We start with a 66-residue minibinder that lays two helices against its target, a Fido domain-containing protein from Myxococcus fulvus. Every structure and binding effect described here is computed, and none is measured.

The target sequence: MGQPASYAALLSMERLKELNARALRRSAQPIHPGQSHFDDAEATLGNAWTATMYDVAGEEMPEIVFGSYVLYYFATKQVFPDANKRTGWYAFLDVLATIDVTVNASDDEAAKFVMDIANKVIADVEGIVGWVMPRLVELKRTPVLVPTGATKLQSI

The starting binder: MTEEQERRFRLYLRIAGYSAKALERYYDKLIESEDGDERDEIKELMREILGSKEEFIDRAKEILEQ

In silico complex, binder last:
Amino acid sequence: MGQPASYAALLSMERLKELNARALRRSAQPIHPGQSHFDDAEATLGNAWTATMYDVAGEEMPEIVFGSYVLYYFATKQVFPDANKRTGWYAFLDVLATIDVTVNASDDEAAKFVMDIANKVIADVEGIVGWVMPRLVELKRTPVLVPTGATKLQSI
Amino acid sequence: MTEEQERRFRLYLRIAGYSAKALERYYDKLIESEDGDERDEIKELMREILGSKEEFIDRAKEILEQ
């Protein structure tokens, strides 16, 4: 078993840093990460990828399984000094977006879900997948607007 | 079919297939469960996964009709 394809096609460290920065903008007094936190985050992504490769479900839908391990680790660990839960949720949605799906949940429902992961009410990745699967919907992308205004892509 | 239609068709079938695998695993949990509340929760989750699976299959069928 050689591995490694890179998980970066699903979520790069550059993107993860951007997502944590976005999450911090919602904090009143954010604590910003340093290089050791970035090293820890990179190790965390590697651990999630390894877990995905050894998960039977990861062979069929690696994106959902990898995203779920990322969410699980960020919701349950202190990887960054701040905003780990929100960062994990944003990262999960970004991974799902690579296969053009997202989660049909309100902000309040998503916050409760992530808190349930953090509190071990949802105690493993299988529980995350069970919550997510019935809520998966196709990610609808805004059509590129052209000057004519007559073209609509929303009905596709 | 266009390339985009083919990509979406394959994606919808992959998701429906994964849903079916999840249903098998939750069914295994259901038959091992002895707690009535837990069994009810598993059944409800399985019904929701089935609904989602049917939706993606319907979208795949729509592509074939274009």
């Amino acid at each position: 078993m050689g591995q490694p394809a890179s998980y970066a096609a699903l979520l790069s460290m550059e993107r993860l840093k951007e997502l944590n920065a976005r999450a911090l903008r919602r904090s009143a007094q954010p604590i910003h990460p340093g290089q050791s936190h970035f090293d820890d985050a990179e190790a965390t992504l590697g651990n999630a990828w390894t877990a995905t490769m050894y998960d039977v479900a990861g062979e069929e839908m690696p994106e959902i399984v990898f995203g779920s391990y990322v969410l699980y680790y960020f919701a349950t660990k202190q990887v960054f000094p701040d905003a780990n839960k929100r960062t994990g949720w944003y990262a999960f949605l970004d991974v799902l977006a690579t296969i053009d799906v997202t989660v049909n949940a309100s902000d309040d429902e998503a916050a409760k879900f992530v808190m349930d992961i953090a509190n071990k009410v949802i105690a493993d990745v299988e529980g995350i997948v069970g919550w997510v699967m019935p809520r998966l919907v196709e990610l609808k992308r805004t059509p590129v607007l052209v000057p004519t205004g007559a073209t609509k892509l929303q009905s596709i | 079919m266009t390339e985009e239609q083919e990509r979406r068709f394959r994606l919808y079938l992959r998701i429906a297939g994964y849903s079916a695998k999840a249903l098998e695993r939750y069914y295994d949990k259901l038959i091992e469960s002895e707690d009535g509340d837990e069994r009810d929760e598993i059944k409800e989750l399985m019904r929701e996964i089935l609904g989602s699976k049917e939706e993606f299959i319907d979208r795949a069928k729509e592509i074939l009709e274009q």

The binder's first helix makes most of the contacts. Its R7, L11, Y12 and I15 meet the target around D100, V101 and E138, while its Y18 rests on the target's M61 and I64. Farther along, its R25, Y26 and K29 gather around the target's E126. The second helix sets L45, E48, I49, S52 and F56 along the target stretch from G130 to V137. Each variant is made from the best design so far, the incumbent, and judged against it. Mutations are always in the binder.

We begin with R25Y/S52M, and predicted binding is weaker. The tyrosine still leans on the target's E126 but cannot keep arginine's salt bridge. The methionine lies against the target's M133 and P134, giving up serine's hydrogen bond to the M133 backbone. Either lost polar contact could be responsible, despite a new salt bridge from binder K21 to target E60.

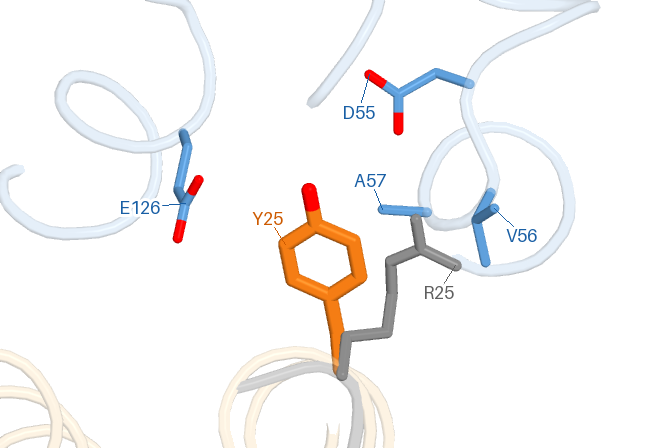
R25Y near target D55, V56, A57 and E126, with the old binder laid onto the new pose; the old side chain is gray, the new one orange and the target blue. Here and below, any dashes link polar atoms that lie close in one sampled model; the description keeps to bonds found in a majority of the models.

L11K also brings a predicted loss. Lysine turns a packing contact with the target's D100 into a salt bridge, but elsewhere the binder's R25 switches from target E126 to E60. That rearrangement may cost more than the new pair earns.

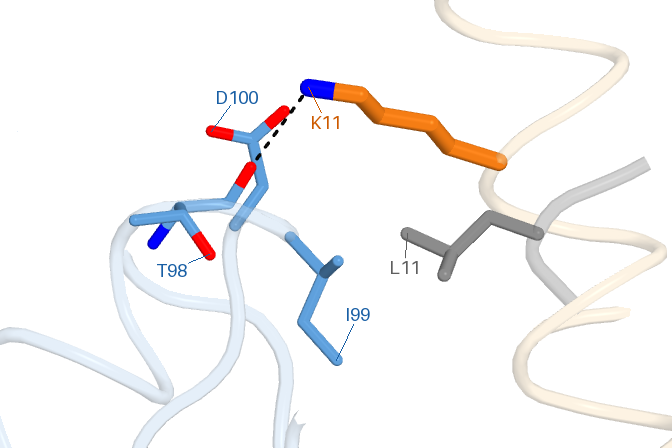
L11K beside target T98, I99 and D100.

I49M is predicted to be tolerated, without displacing the incumbent. Isoleucine touches the target's M133, and the longer methionine reaches G130 and P134 too. Wider coverage here apparently adds little.

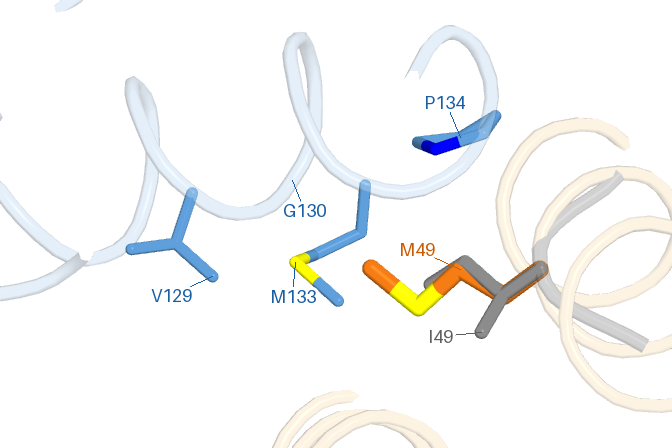
I49M with target V129, G130, M133 and P134.

With S19T, predicted binding is about the same. Serine only grazes the target's M133, whereas threonine, with its extra methyl group, settles against it. The binder's R7 also ends up near the target's like-charged R141, which might offset any benefit.

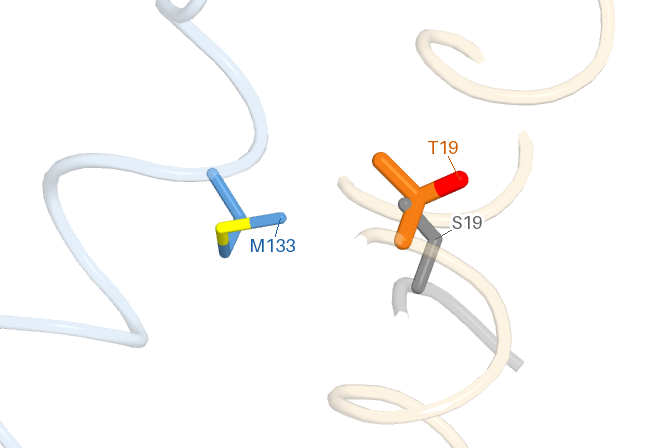
S19T next to target M133.

K21D is predicted to be damaging. Both side chains lie against the target's E60, but aspartate puts a negative charge beside that glutamate. Repulsion is the likely explanation.

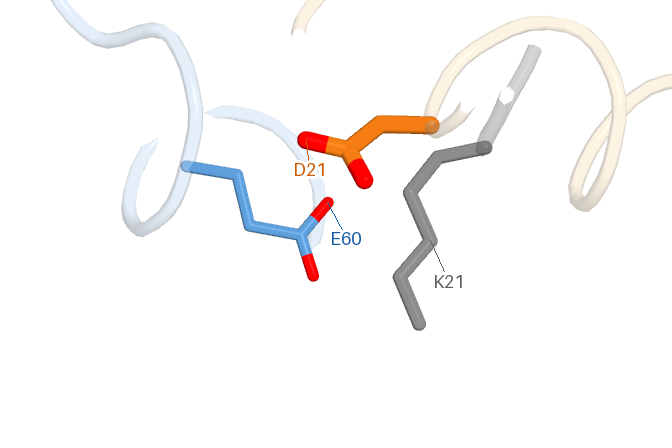
K21D beside target E60.

Now take K21R/F56V, for which predicted binding is weaker. Arginine adds a salt bridge to the target's E60. Valine, however, loses phenylalanine's hold on the target's L136 and V137, and binder Y12 stops packing against target E138. The lost packing plausibly outweighs the charge pair, although we cannot separate the two mutations.

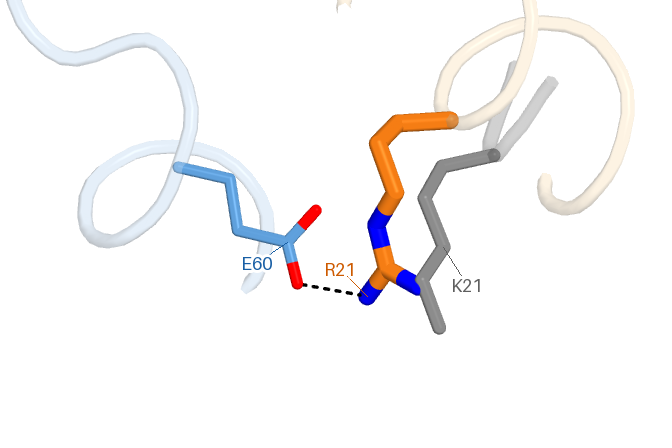
K21R beside target E60.

R8H/R14V gives a predicted loss. The original arginines only brush the target, R8 at E138 and R14 at I99. This variant cannot be placed on the target reliably, so we have no new contacts to explain the result.

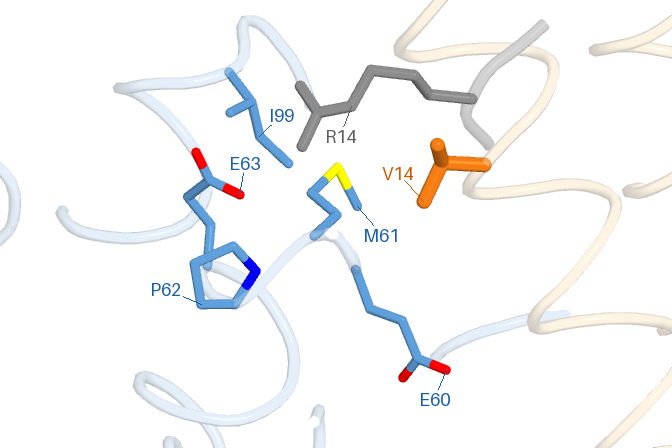
R14V with target E60, M61, P62, E63 and I99.

Y12N/I49M leaves predicted binding essentially unchanged. Asparagine loses tyrosine's hydrogen bond and packing with the target's E138, while methionine covers the target's M133 and P134. Other contacts shift, perhaps in compensation: binder R59 now meets E138, and binder K21 pairs with target E60. The starting design remains the incumbent.

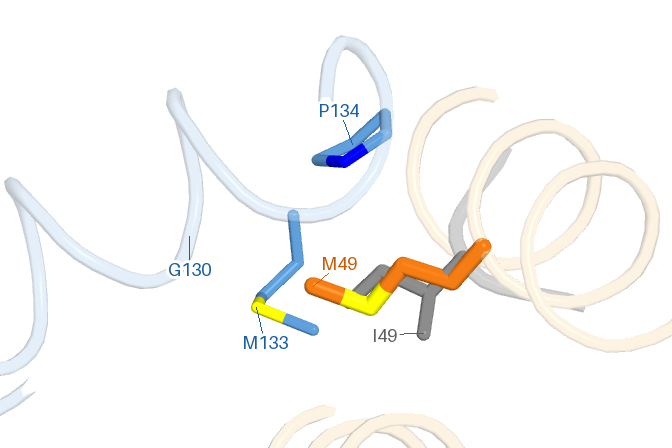
I49M with target G130, M133 and P134.

R25K/F56W produces a large predicted gain and becomes the incumbent. Lysine keeps the salt bridge to the target's E126 and also packs against it. Tryptophan retains the target's L136 and V137 and extends to E138. The first helix gains contacts too: R14 hydrogen-bonds to the backbone of target E60, I15 meets target L136, and Y18 reaches target V65. A broader ring probably suits the target strand beneath position 56, but the credit belongs to the pair.

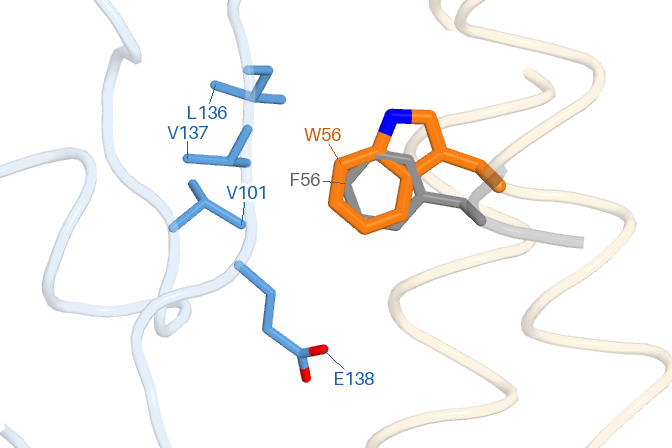
F56W with target V101, L136, V137 and E138.

On this new background, R14L/I15V makes predicted binding much weaker. Leucine still touches the target's M61, but it can supply neither arginine's hydrogen bond to the E60 backbone nor its salt bridge with E63. Valine keeps isoleucine's contact with the target's L136. That points toward position 14, though the smaller side chain at 15 may contribute.

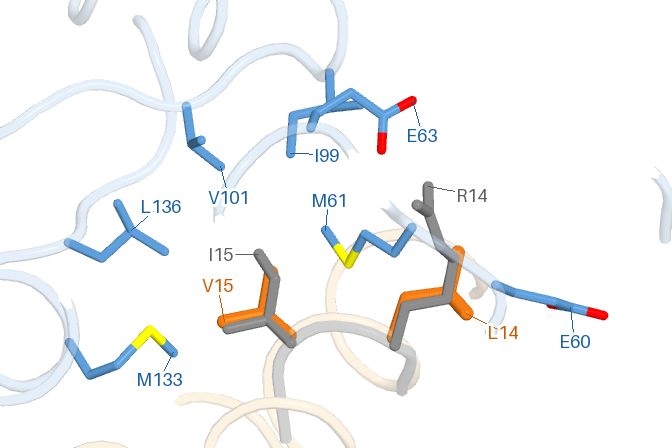
R14L/I15V among target E60, M61, E63, I99, V101, M133 and L136.

With Y18F, predicted binding is stronger, and the mutation is carried forward. Both rings touch the same target residues: A57, M61, I64, V65, V129 and M133. The contacts alone therefore do not explain the difference, but notice that all these partners are nonpolar. Tyrosine's hydroxyl probably pays a price for leaving water to sit among them, which phenylalanine avoids.

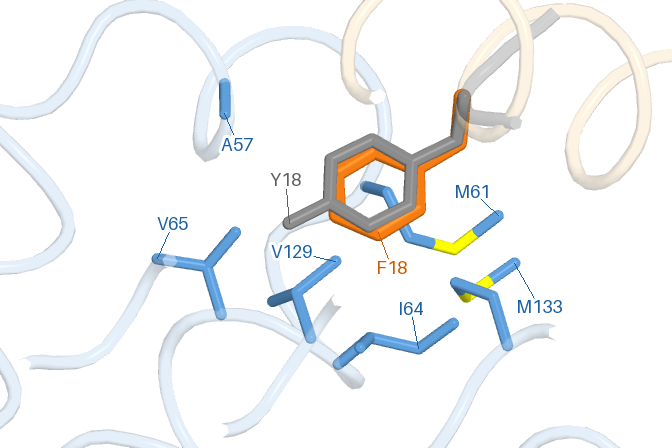
Y18F among target A57, M61, I64, V65, V129 and M133.

F18I/W56Y brings a large predicted loss. Isoleucine keeps the target's M61, I64 and M133 but no longer reaches A57, V65 or V129. Tyrosine trades tryptophan's packing along the strand for a hydrogen bond to the backbone of target E138. The binder's R14 also loses its contacts with target E60 and M61. Shrinking both side chains seems to leave too much nonpolar surface uncovered.

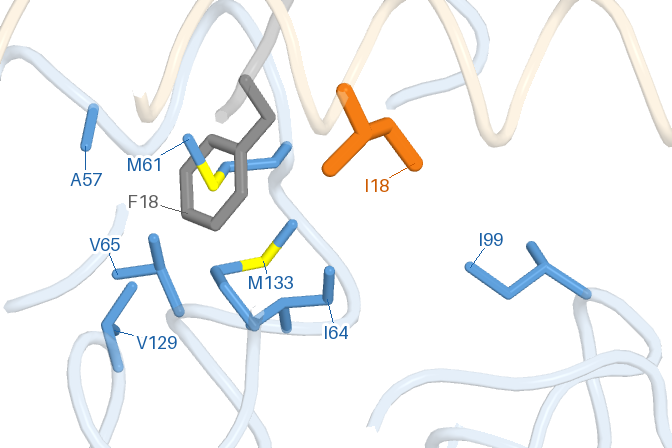
F18I among target A57, M61, I64, V65, I99, V129 and M133.

A22V/R59L is predicted to be advantageous, and both mutations join the incumbent. Alanine scarcely reaches the target's V129, whereas valine rests against it, adjoining the patch that binder F18 occupies. Position 59 makes no lasting target contact as either arginine or leucine. The added nonpolar packing at 22 is thus the likelier cause, though it is not tested alone.

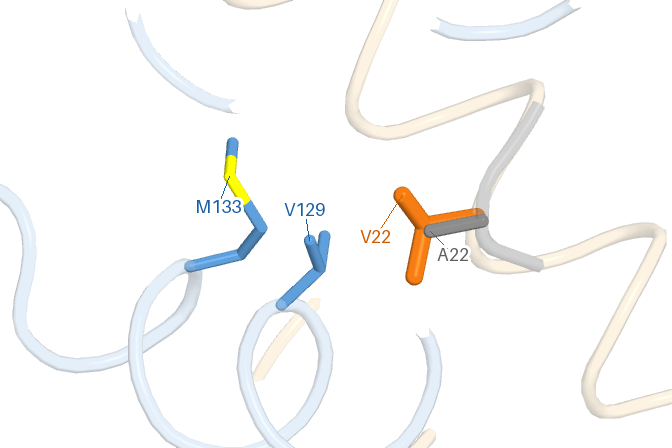
A22V beside target V129 and M133.

R10N/I31M is predicted to be neutral. Neither position holds on to the target before or after mutation, which fits that result.

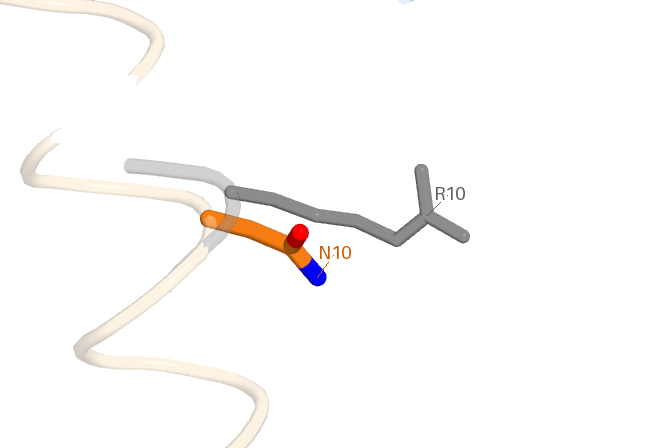
R10N, with no target residue near enough to draw.

For E48M/I57L, predicted binding again stays about level. Methionine rests on the target's P134 just as glutamate does, suggesting that this contact needs no charge. Position 57 has no stable target partner in either form.

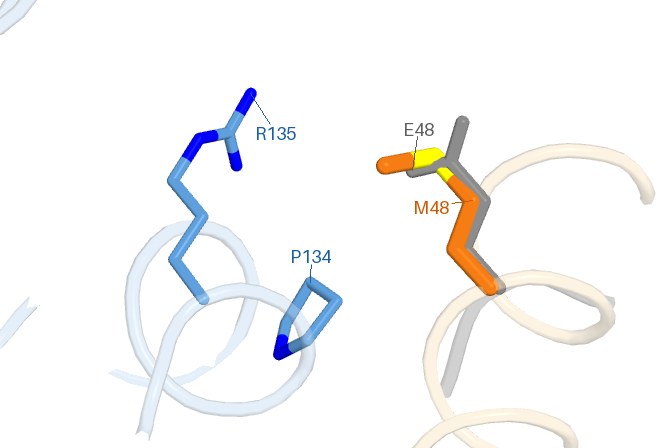
E48M near target P134 and R135.

E34S/E48M yields neither a predicted gain nor a loss. Position 34 lies in a binder loop and does not engage the target, and position 48 again keeps target P134. Binder F18 slips off target V65 and binder V22 off target V129, with no evident penalty, so we should be wary of leaning on any single contact.

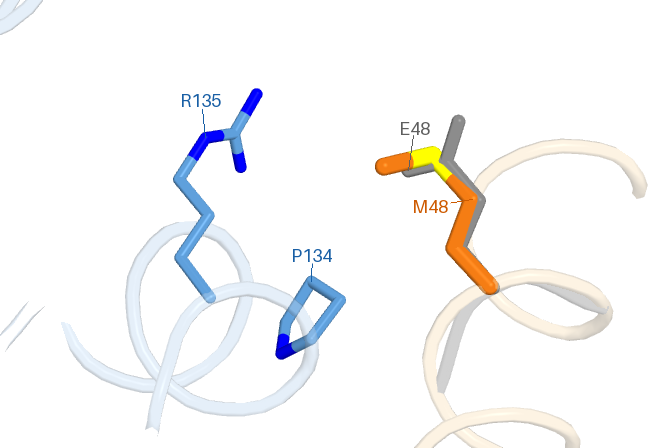
E48M alongside target P134 and R135.

D37E is predicted to be tolerated, and the incumbent stands. The mutation lengthens an acidic side chain in the second helix, and neither version makes lasting contact with the target.

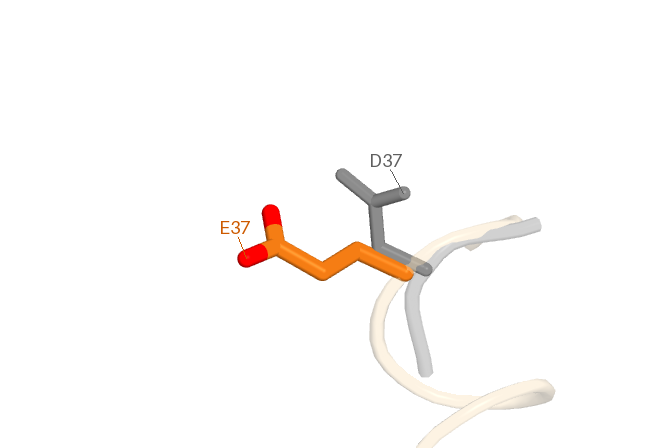
D37E, with no target residue close enough to show.

The best design overall therefore carries Y18F/A22V/R25K/F56W/R59L. Its predicted binding is much stronger than that of the starting design, and its interface is modelled with confidence.

Its sequence: MTEEQERRFRLYLRIAGFSAKVLEKYYDKLIESEDGDERDEIKELMREILGSKEEWIDLAKEILEQ

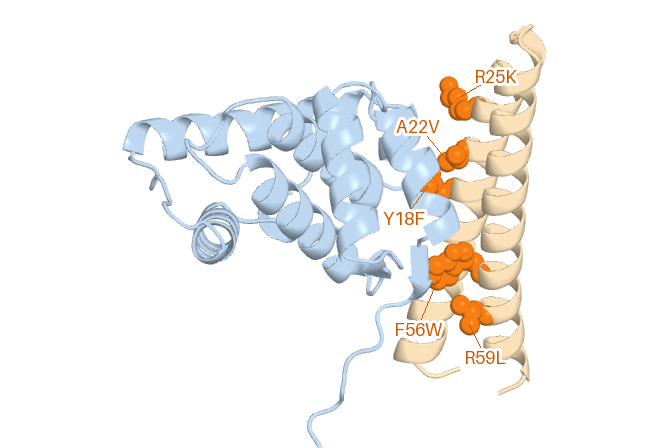
The whole final complex, with the target pale blue, the binder pale orange and the side chains that differ from the start as orange spheres.

So what does this target want from a binder? The predictions favor two aromatic anchors. One is phenylalanine at binder position 18, in the nonpolar patch around target M61, I64, V129 and M133, with valine nearby at 22. The other is tryptophan at binder position 56, lying along target L136, V137 and E138.

Around those anchors, the predictions favor positive side chains facing the target's acids: binder R14 with target E63, R7 with D100, R8 with E138, and K29 with E126. Lysine at binder position 25 arrives with the large predicted gain, although its salt bridge does not persist in the final model. The binder's S52 keeps a hydrogen bond to the backbone of target M133, while binder positions 19, 48 and 49 accept the substitutions tried without predicted benefit.

The predictions argue against an acid at binder position 21 and a lysine at 11. On the evidence of paired mutations, they also disfavor smaller side chains at 18 and 56, and nonpolar replacements for R14. A new salt bridge is not enough by itself: the favored designs cover the target's nonpolar surfaces while keeping charged partners around them.